The target is a NIL domain-containing protein from Pseudomonadota, possibly a single domain of it: MNFKECQEKTKSSIIKVSDKGSTHATFLNKENFSYTVVKFDGCVVKNAIACDWIIEKAGVGRLVVELKGSDVDHAAEQIAAALRFLQEKGLKDLKVAALIICSRYPSIDTKVQRIKQRLARDYRAPVTVKTDGRNLVFDKLLKF

The starting binder is a nanobody of 112 residues: EVQLVESGGGLVQAGGSLRLSCVASGITISNSFMAWYRQPPGNERDWVATIYGSRTSYADSVKGRFTVSRDNAKNTLYLQMNSLEPEDTATYYCWDVSKNIWGQGTLVTVSS

Computed backbone of the complex, before any changes:
């Protein structure tokens, strides 16, 4: 996977992604594994529906990330577009998952479950929805 | 007791070949998400190759030279290393990623 100016390769002990607001996600990397962090919306993909970030842990998995999802259905479409993009690029050699960080918890749990079922069925991608993105463990989100 | 044990490391001249083995005991690695990593002297561990089901993936630095494979009957993971370069000098580890179990490593030294 190589997106040139839209990516950063890093072995930092903490991997961080953020939006313009206060919403962020951090991933613990105590053993300094190699990650590629891709700015997806507004860099790799312009003028089309896209999630905010794609994070690759070298040799392990890819996580498509939507920060500050105010509408869970819209966030689901952003995630689906990113997952389809990975498939179309032939980037299906690693485990794939999705993360949605919401500013507030969704009030309708059945909507969240339906979205999780759809994305698991169509892309074999487990979906995690949280209001707090601090100190995540990347491998656990892949749900092996 | 659960173990992954690497073997097949040693001293080899640049341009040479080596096959590493990783024998699993106490767990079955058939169809597991397995990886090879290496740690060059004085450096952090780097990813080399991954095998998951029928799919394989390689770091750019080894693509075309290294091949990861698995023998389910022998419960063994292999790394075939061809066209070796001095930069390939490292301790090589196998890793069962899904179970988070590491081997102890085998040293490969490539001389010019």
């Amino acid at each position: 996977m190589n997106f040139k100016e839209c990516q950063e390769k890093t072995k930092s002990s903490i991997i961080k992604v953020s939006d313009k607001g206060s919403t962020h996600a951090t991933f613990l990397n105590k053993e300094n594994f190699s990650y590629t962090v891709v700015k997806f919306d507004g860099c790799v993909v312009k003028n089309a529906i896209a999630c905010d970030w794609i994070i690759e842990k070298a040799g392990v998995g890819r996580l498509v990330v939507e920060l500050k999802g105010s509408d869970v259905d819209h966030a689901a479409e952003q995630i689906a577009a990113a997952l389809r993009f990975l498939q179309e690029k032939g980037l299906k050699d690693l485990k794939v998952a999705a993360l949605i960080i919401c500013s507030r918890y969704p009030s309708i749990d059945t909507k969240v479950q339906r979205i999780k079922q759809r994305l698991a069925r169509d892309y074999r991608a487990p979906v995690t929805v949280k209001t707090d993105g601090r100190n995540l463990v990347f491998d656990k989100l892949l749900k092996f | 007791e659960v173990q992954l044990v690497e073997s097949g490391g040693g001293l080899v001249q640049a341009g040479g070949s080596l096959r590493l083995s990783c024998v699993a005991s106490g767990i079955t690695i058939s169809n597991s998400f397995m990886a090879w990593y290496r740690q060059p002297p004085g450096n952090e561990r780097d990813w080399v190759a991954t095998i998951y089901g029928s799919r394989t993936s390689y770091a750019d630095s080894v693509k075309g030279r290294f091949t990861v494979s698995r023998d389910n009957a022998k419960n063994t993971l292999y790394l075939q290393m061809n066209s070796l370069e001095p930069e390939d000098t490292a301790t090589y580890y196998c890793w069962d990623v899904s179970k988070n179990i590491w081997g102890q490593g085998t040293l490969v030294t490539v001389s010019s």

The site is built mostly from target loops: K11, N32 and F33, A58 and G59 leading into the strand residue V60, the stretch from K92 to K95, and the terminal F144. The binder's framework covers target K11, N32, F33 and A58, while its three CDR loops lie mainly against the rest. Residues are numbered sequentially along each chain, without an antibody numbering scheme. All structures and binding effects described here come from computation, and none from a laboratory measurement.

## Step 1: T56A and S98N

The starting design is the current lead. Its T56, in CDR2, has no lasting target contact, while S98, in CDR3, rests against target F144. Replacing them with alanine and asparagine is predicted to be severely damaging. No reliable binding pose emerges, and either replacement could be responsible.

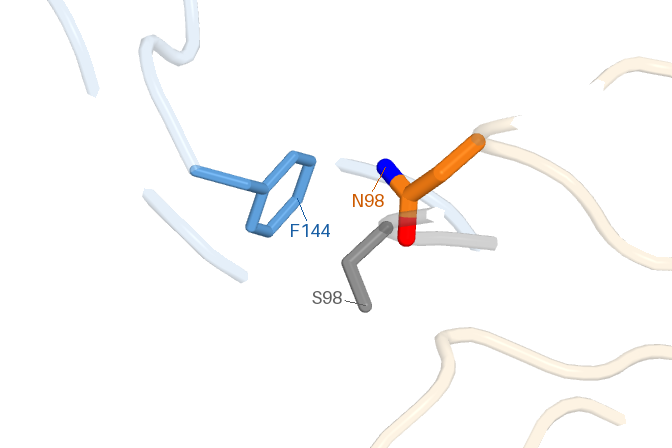
S98N beside target F144, with the old side chain gray, the new one orange and target residues blue. Here and below, any dashes link polar atoms that lie close in one sampled model; some don't hold up in repeat predictions, and the text doesn't count them.

## Step 2: T50N and S57K

Both positions lie in CDR2. T50 sits against target G59 and hydrogen-bonds to its backbone, and S57 touches target D93. With asparagine and lysine in their places, predicted affinity is far lower. Lysine could in principle pair with the aspartate, but the complex cannot be modelled with confidence.

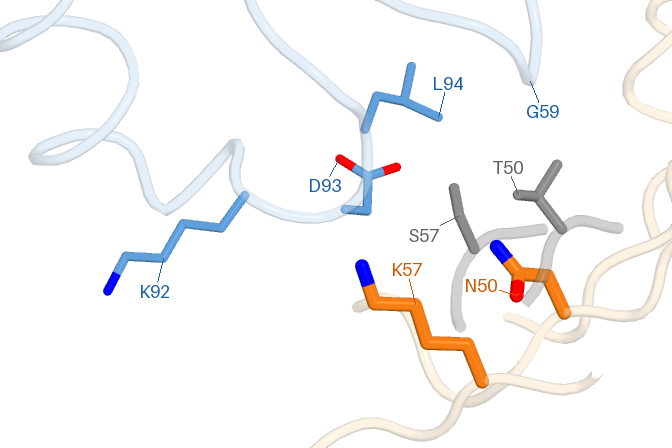
T50N and S57K with target G59, K92, D93 and L94.

## Step 3: S57Y

Here only the serine beside target D93 changes, to tyrosine. The replacement is predicted to be very damaging. The binder finds no dependable pose, which suggests that a large ring fits poorly in the serine's place.

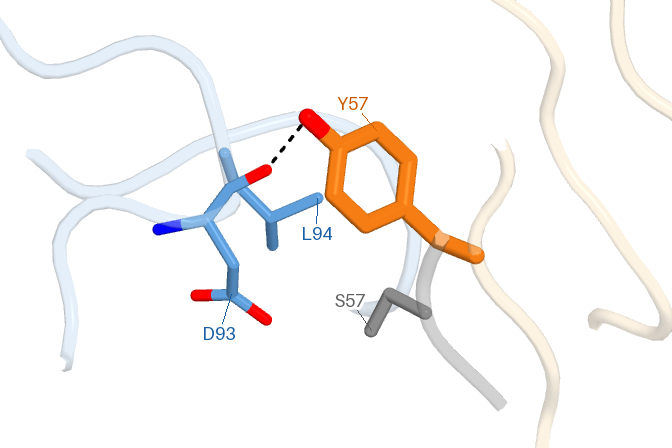
S57Y next to target D93 and L94.

## Step 4: F33Y

Binder F33, in CDR1, lies against target G59, V60, K95 and F144, and tyrosine adds one hydroxyl to its ring. This is predicted to be highly advantageous, and the variant becomes the current lead.

Y33 retains the packing with target V60, K95 and F144 and adds hydrogen bonds to the backbone of V60 and K95. The gain probably comes from satisfying main-chain polar groups that phenylalanine cannot. Nearby, binder T50 shifts its packing from target G59 to L94.

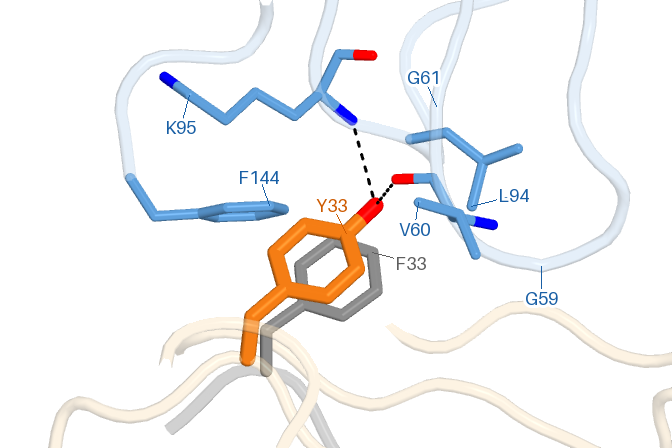
F33Y among target G59, V60, L94, K95 and F144.

## Step 5: T50N and S57E

In the current lead, T50 still bonds to the backbone of target G59, and S57 hydrogen-bonds to target D93. Asparagine and glutamate at these positions lower predicted affinity sharply. No trustworthy pose results. Repulsion between glutamate and D93 is plausible, although T50N may contribute.

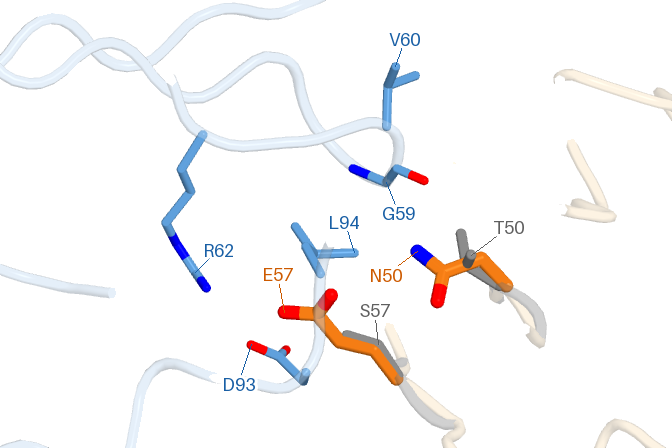
S57E and T50N, laid onto the earlier design's pose, with target G59, R62, D93 and L94.

## Step 6: Y33Q and S98T

Glutamine replaces the tyrosine that bonds to target V60 and K95, and threonine replaces the serine on target F144. Together they are predicted to be strongly damaging.

Q33 bonds to the backbone of target G59 and V60, T98 bonds to target K95, and binder Y52 comes to rest on K95. However, binder positions 33, 97 and 98 all lose their packing with F144. Uncovering that ring may cost more than the new contacts return.

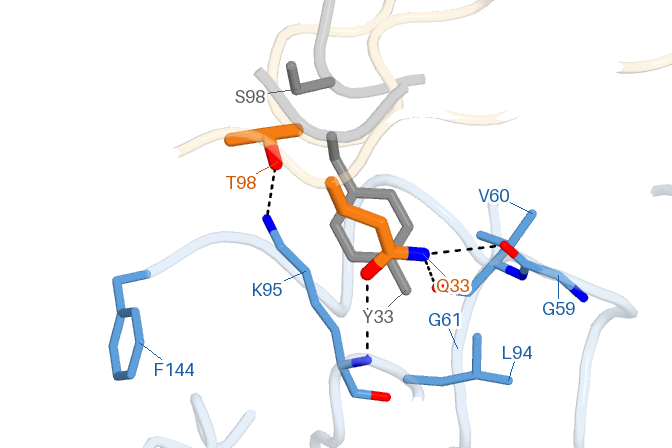
Y33Q and S98T with target G59, V60, K95 and F144.

## Step 7: T50L

Leucine replaces the threonine that bonds to the backbone of target G59 and touches target L94. Predicted affinity falls steeply, with no convincing pose. Although leucine might seem a good partner for L94, it is larger than threonine and has no hydroxyl, and this spot may favor a compact polar residue.

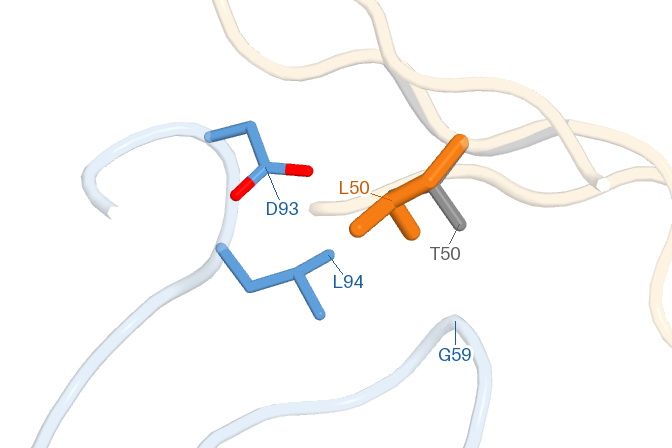
T50L, laid onto the earlier design's pose, near target G59, D93 and L94.

## Step 8: S57Y and S98T

The serines that meet target D93 and F144 become tyrosine and threonine, respectively. The pair is predicted to be very damaging and leaves the pose uncertain. Since S57Y had a similar effect alone in step 3, little can be learned here about S98T.

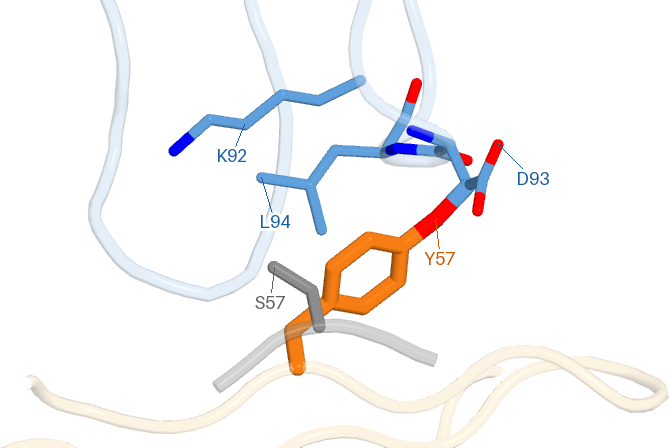
S57Y beside target K92, D93 and L94.

## Step 9: R55K and S57R

In CDR2, R55 hydrogen-bonds to the backbone of target K92, and S57 to target D93. With lysine and arginine substituted, predicted affinity is much lower.

R57 forms salt bridges with target E56 and D93, but also approaches the positive target R62. K55 only grazes K92, and binder T50 leaves target L94. Charge repulsion and the lost contacts may outweigh the salt bridges.

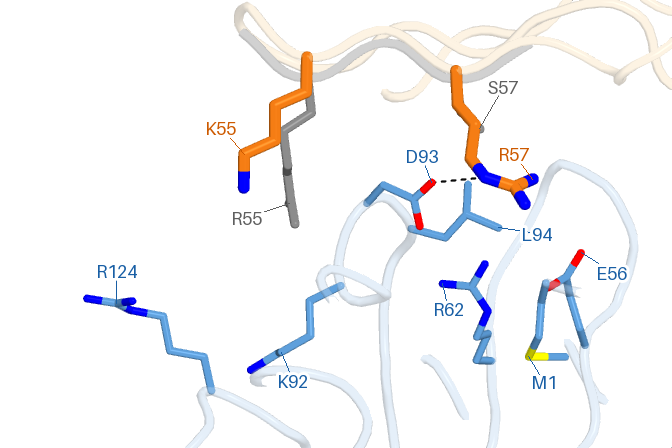
S57R and R55K with target E56, R62, K92, D93 and L94.

## Step 10: Y33W and T56Y

Tryptophan replaces Y33, with its backbone bonds to target V60 and K95, and tyrosine replaces T56, which just brushes target D93. The combination is predicted to be tolerated, with essentially no change, so the current lead stays.

W33 makes neither hydrogen bond but lies against target D93, L94, K95 and F144, and its broad ring perhaps compensates. Y56 remains at the fringe of the interface.

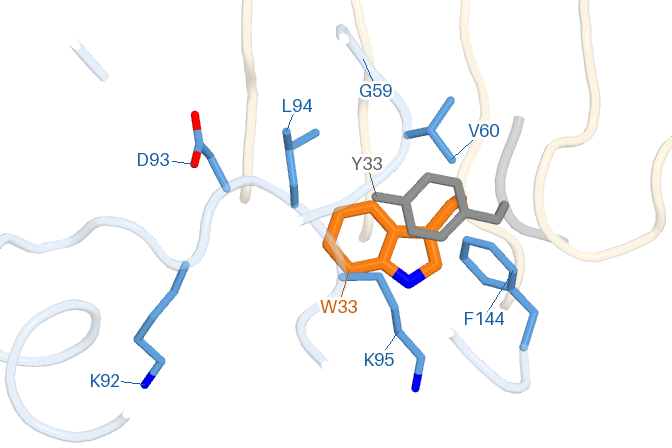
Y33W against target D93, L94, K95 and F144.

## Step 11: Y33V and S57K

Valine takes over from the tyrosine spanning target V60, K95 and F144, and lysine from the serine at target D93. A large drop in predicted affinity follows, and no pose is credible. Valine may be too short for the span, but S57K also featured in the loss at step 2.

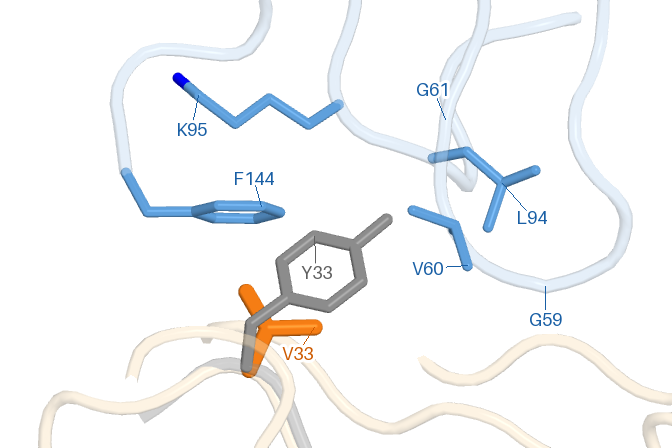
Y33V, laid onto the earlier design's pose, with target V60, K95 and F144.

## Step 12: S57I and W95R

Binder W95, in CDR3, packs against target F33 and V60. It becomes arginine, while S57 at target D93 becomes isoleucine. The result is predicted to be severely damaging.

The binder moves, bringing I57 against target K95 and F144 and leaving R95 without a regular partner. The bonds from binder Y37 to target A58 and from binder R55 to target K92 disappear. Isoleucine cannot hydrogen-bond to D93, which may help explain the shift.

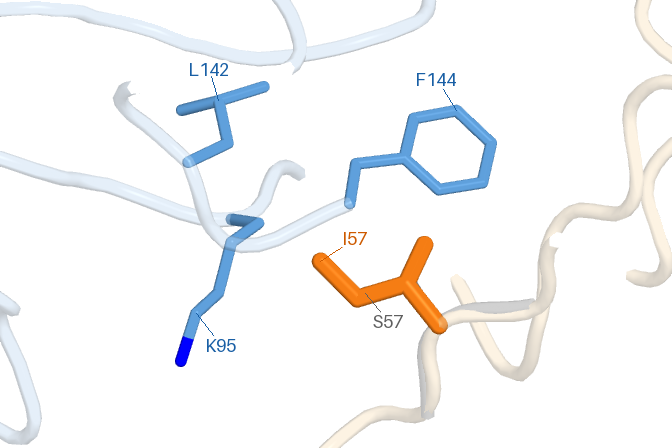
S57I with target K95, L142 and F144, the old binder laid onto the new pose.

## Step 13: Y33R and S57N

Arginine replaces the tyrosine beside target V60 and K95, and asparagine replaces the serine bonded to target D93. Predicted affinity is far lower, and the binder cannot be placed reliably. A positive charge near K95 could be unfavorable, though the two effects cannot be separated.

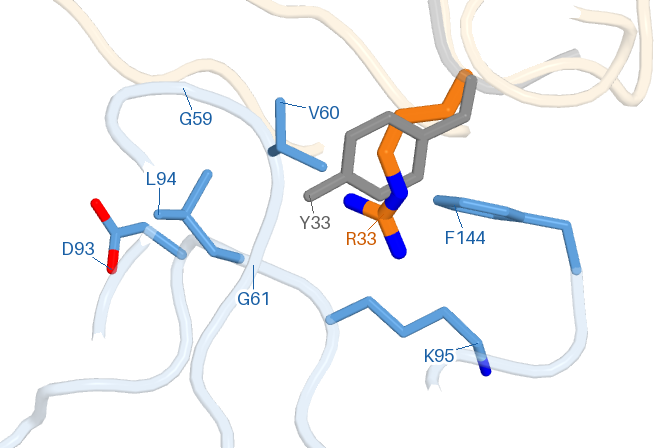
Y33R, laid onto the earlier design's pose, near target V60, K95 and F144.

## Step 14: Y33T and S57R

The same two residues, facing target V60 and K95 on one hand and D93 on the other, become threonine and arginine. This pairing is predicted to be heavily damaging and yields no settled pose. Threonine probably lacks the reach of tyrosine, and R57 may again come too near target R62.

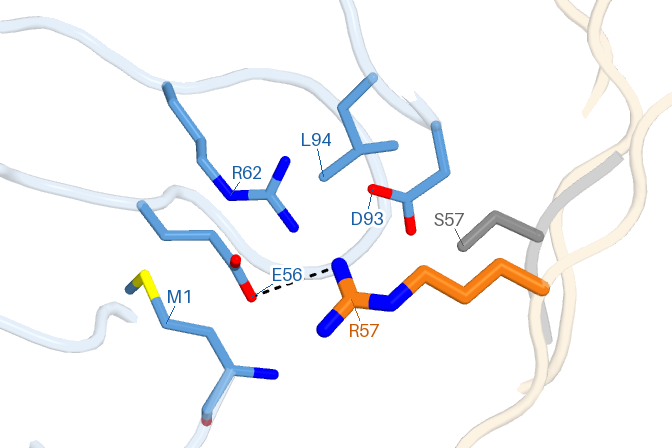
S57R among target E56, R62, D93 and L94.

## Step 15: V97T

V97, in CDR3, sits against target V60 and F144. Threonine has almost the same shape, with a hydroxyl in place of one methyl group. Predicted affinity drops a long way, and the pose becomes unreliable. The likely cause is the cost of burying a polar group between two hydrophobic side chains.

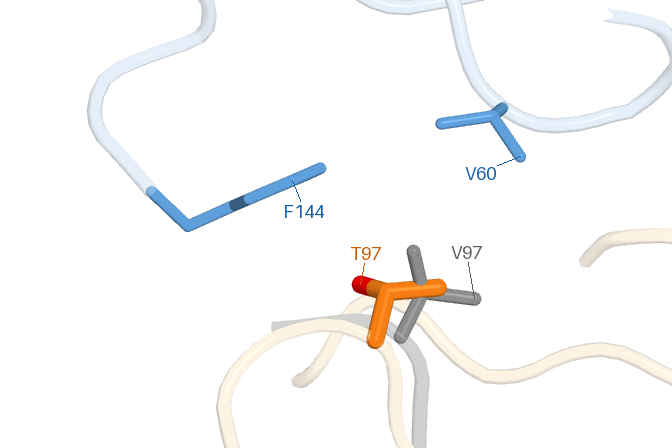
V97T, laid onto the earlier design's pose, with target V60 and F144.

## Step 16: Y52N and W95R

Y52, in CDR2, has no consistent target contact and becomes asparagine. W95, against target F33 and V60, becomes arginine. The pair is predicted to be advantageous, and the current lead now carries both replacements along with Y33.

R95 forms a salt bridge with target D139, a helix residue, while N52 finds no stable partner. Binder R55 gains contact with target D93, although binder Y37 loses its bond to target A58 and T50 leaves target L94. The salt bridge is a plausible source of the gain, but neither replacement is tested alone. The contrast with step 12 suggests that arginine's value depends on the residues accompanying it.

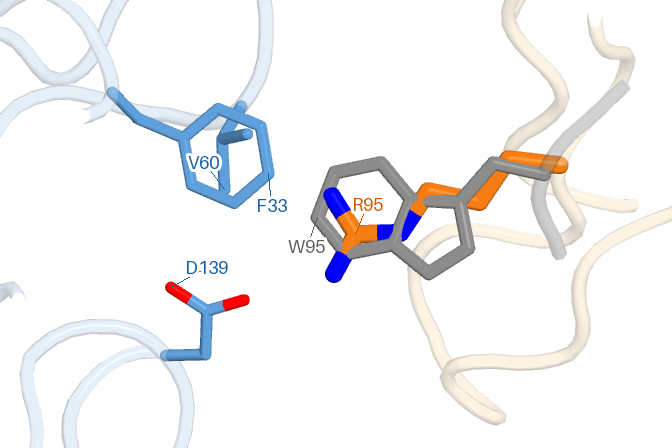
W95R with target F33, V60 and D139.

## Step 17: Y33A and S98L

Y33 and S98, which both touch target F144, become alanine and leucine. Against the current lead, this is predicted to be very damaging, and no clear pose remains. Alanine gives up the ring and its backbone bonds, while leucine may crowd F144.

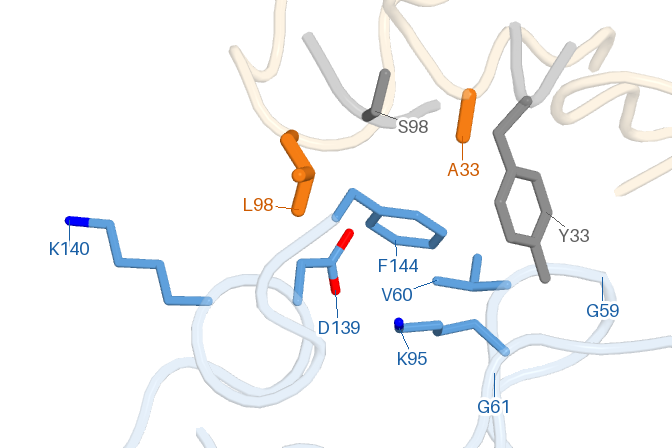
Y33A and S98L with target V60, K95, D139 and F144.

## Step 18: Y33Q and R55Y

Glutamine again replaces Y33 at target V60, K95 and F144. Tyrosine replaces R55, which touches target K92 and D93 and bonds to the K92 backbone. Predicted affinity is higher, and both replacements join the current lead.

Q33 bonds to the backbone of target G59, V60 and K95 and packs against L94 and F144. Y55 lies along target K92 and D93, removing a positive charge from beside the lysine. Binder N52 now bonds to the D93 backbone, and T50 trades its G59 bond for contact with L94. Unlike in step 6, S98 is retained and F144 stays covered, which may explain the difference, although positions 52, 55 and 95 also differ.

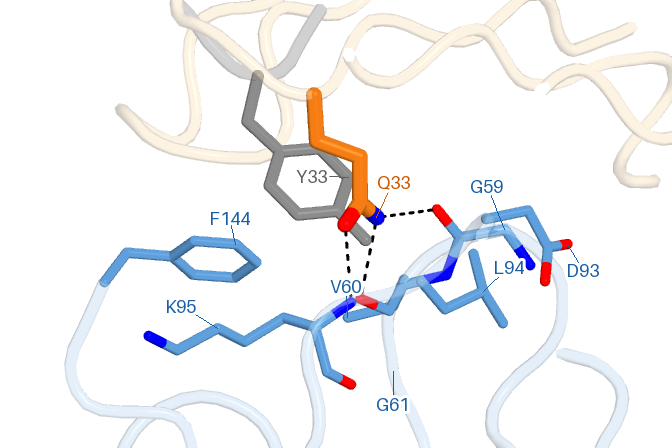
Y33Q among target G59, V60, L94, K95 and F144.

## What the target wants

The best design overall carries F33Q, Y52N, R55Y and W95R relative to the start. Its interface is modelled with confidence, and its predicted affinity is much higher than that of the starting design.

Its sequence is: EVQLVESGGGLVQAGGSLRLSCVASGITISNSQMAWYRQPPGNERDWVATINGSYTSYADSVKGRFTVSRDNAKNTLYLQMNSLEPEDTATYYCRDVSKNIWGQGTLVTVSS

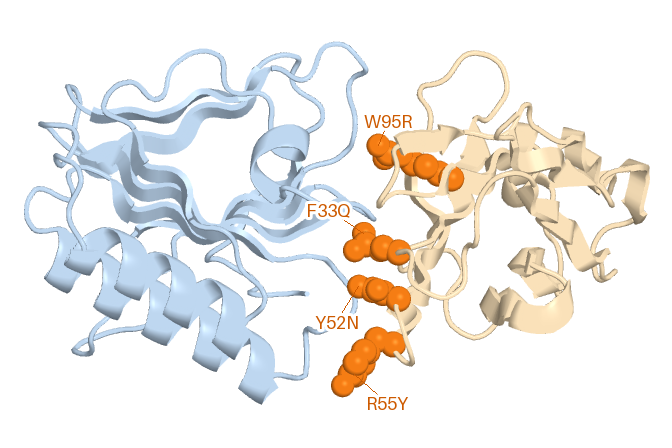
The final complex, with the target pale blue, the binder pale orange and the side chains that differ from the start as orange spheres.

At binder position 33, the predictions favor a side chain long enough to touch target F144 and able to bond to the backbone around V60 and K95. Tyrosine does this, as does glutamine in a suitable setting, and tryptophan appears tolerated. Alanine, valine, threonine and arginine fare poorly, though each is seen only with a second replacement.

Target V60 and F144 favor a nonpolar valine at binder 97, with a small serine at 98. Along the target loop from K92 to L94, the preferred binder residues are a compact T50 and S57, accompanied by N52 and Y55. Binder R95 supplies a positive charge for target D139. The framework completes the interface, with Y37, R45 and W102 on target F33, W47 on A58 and G59, E44 on N32, and D46 paired with K11.

The predictions argue against a polar group at binder 97, added bulk at 50 or 57, and any change that uncovers target F144. Every variant that gives up S57 or S98 has far lower predicted affinity, even when it gains hydrogen bonds or salt bridges.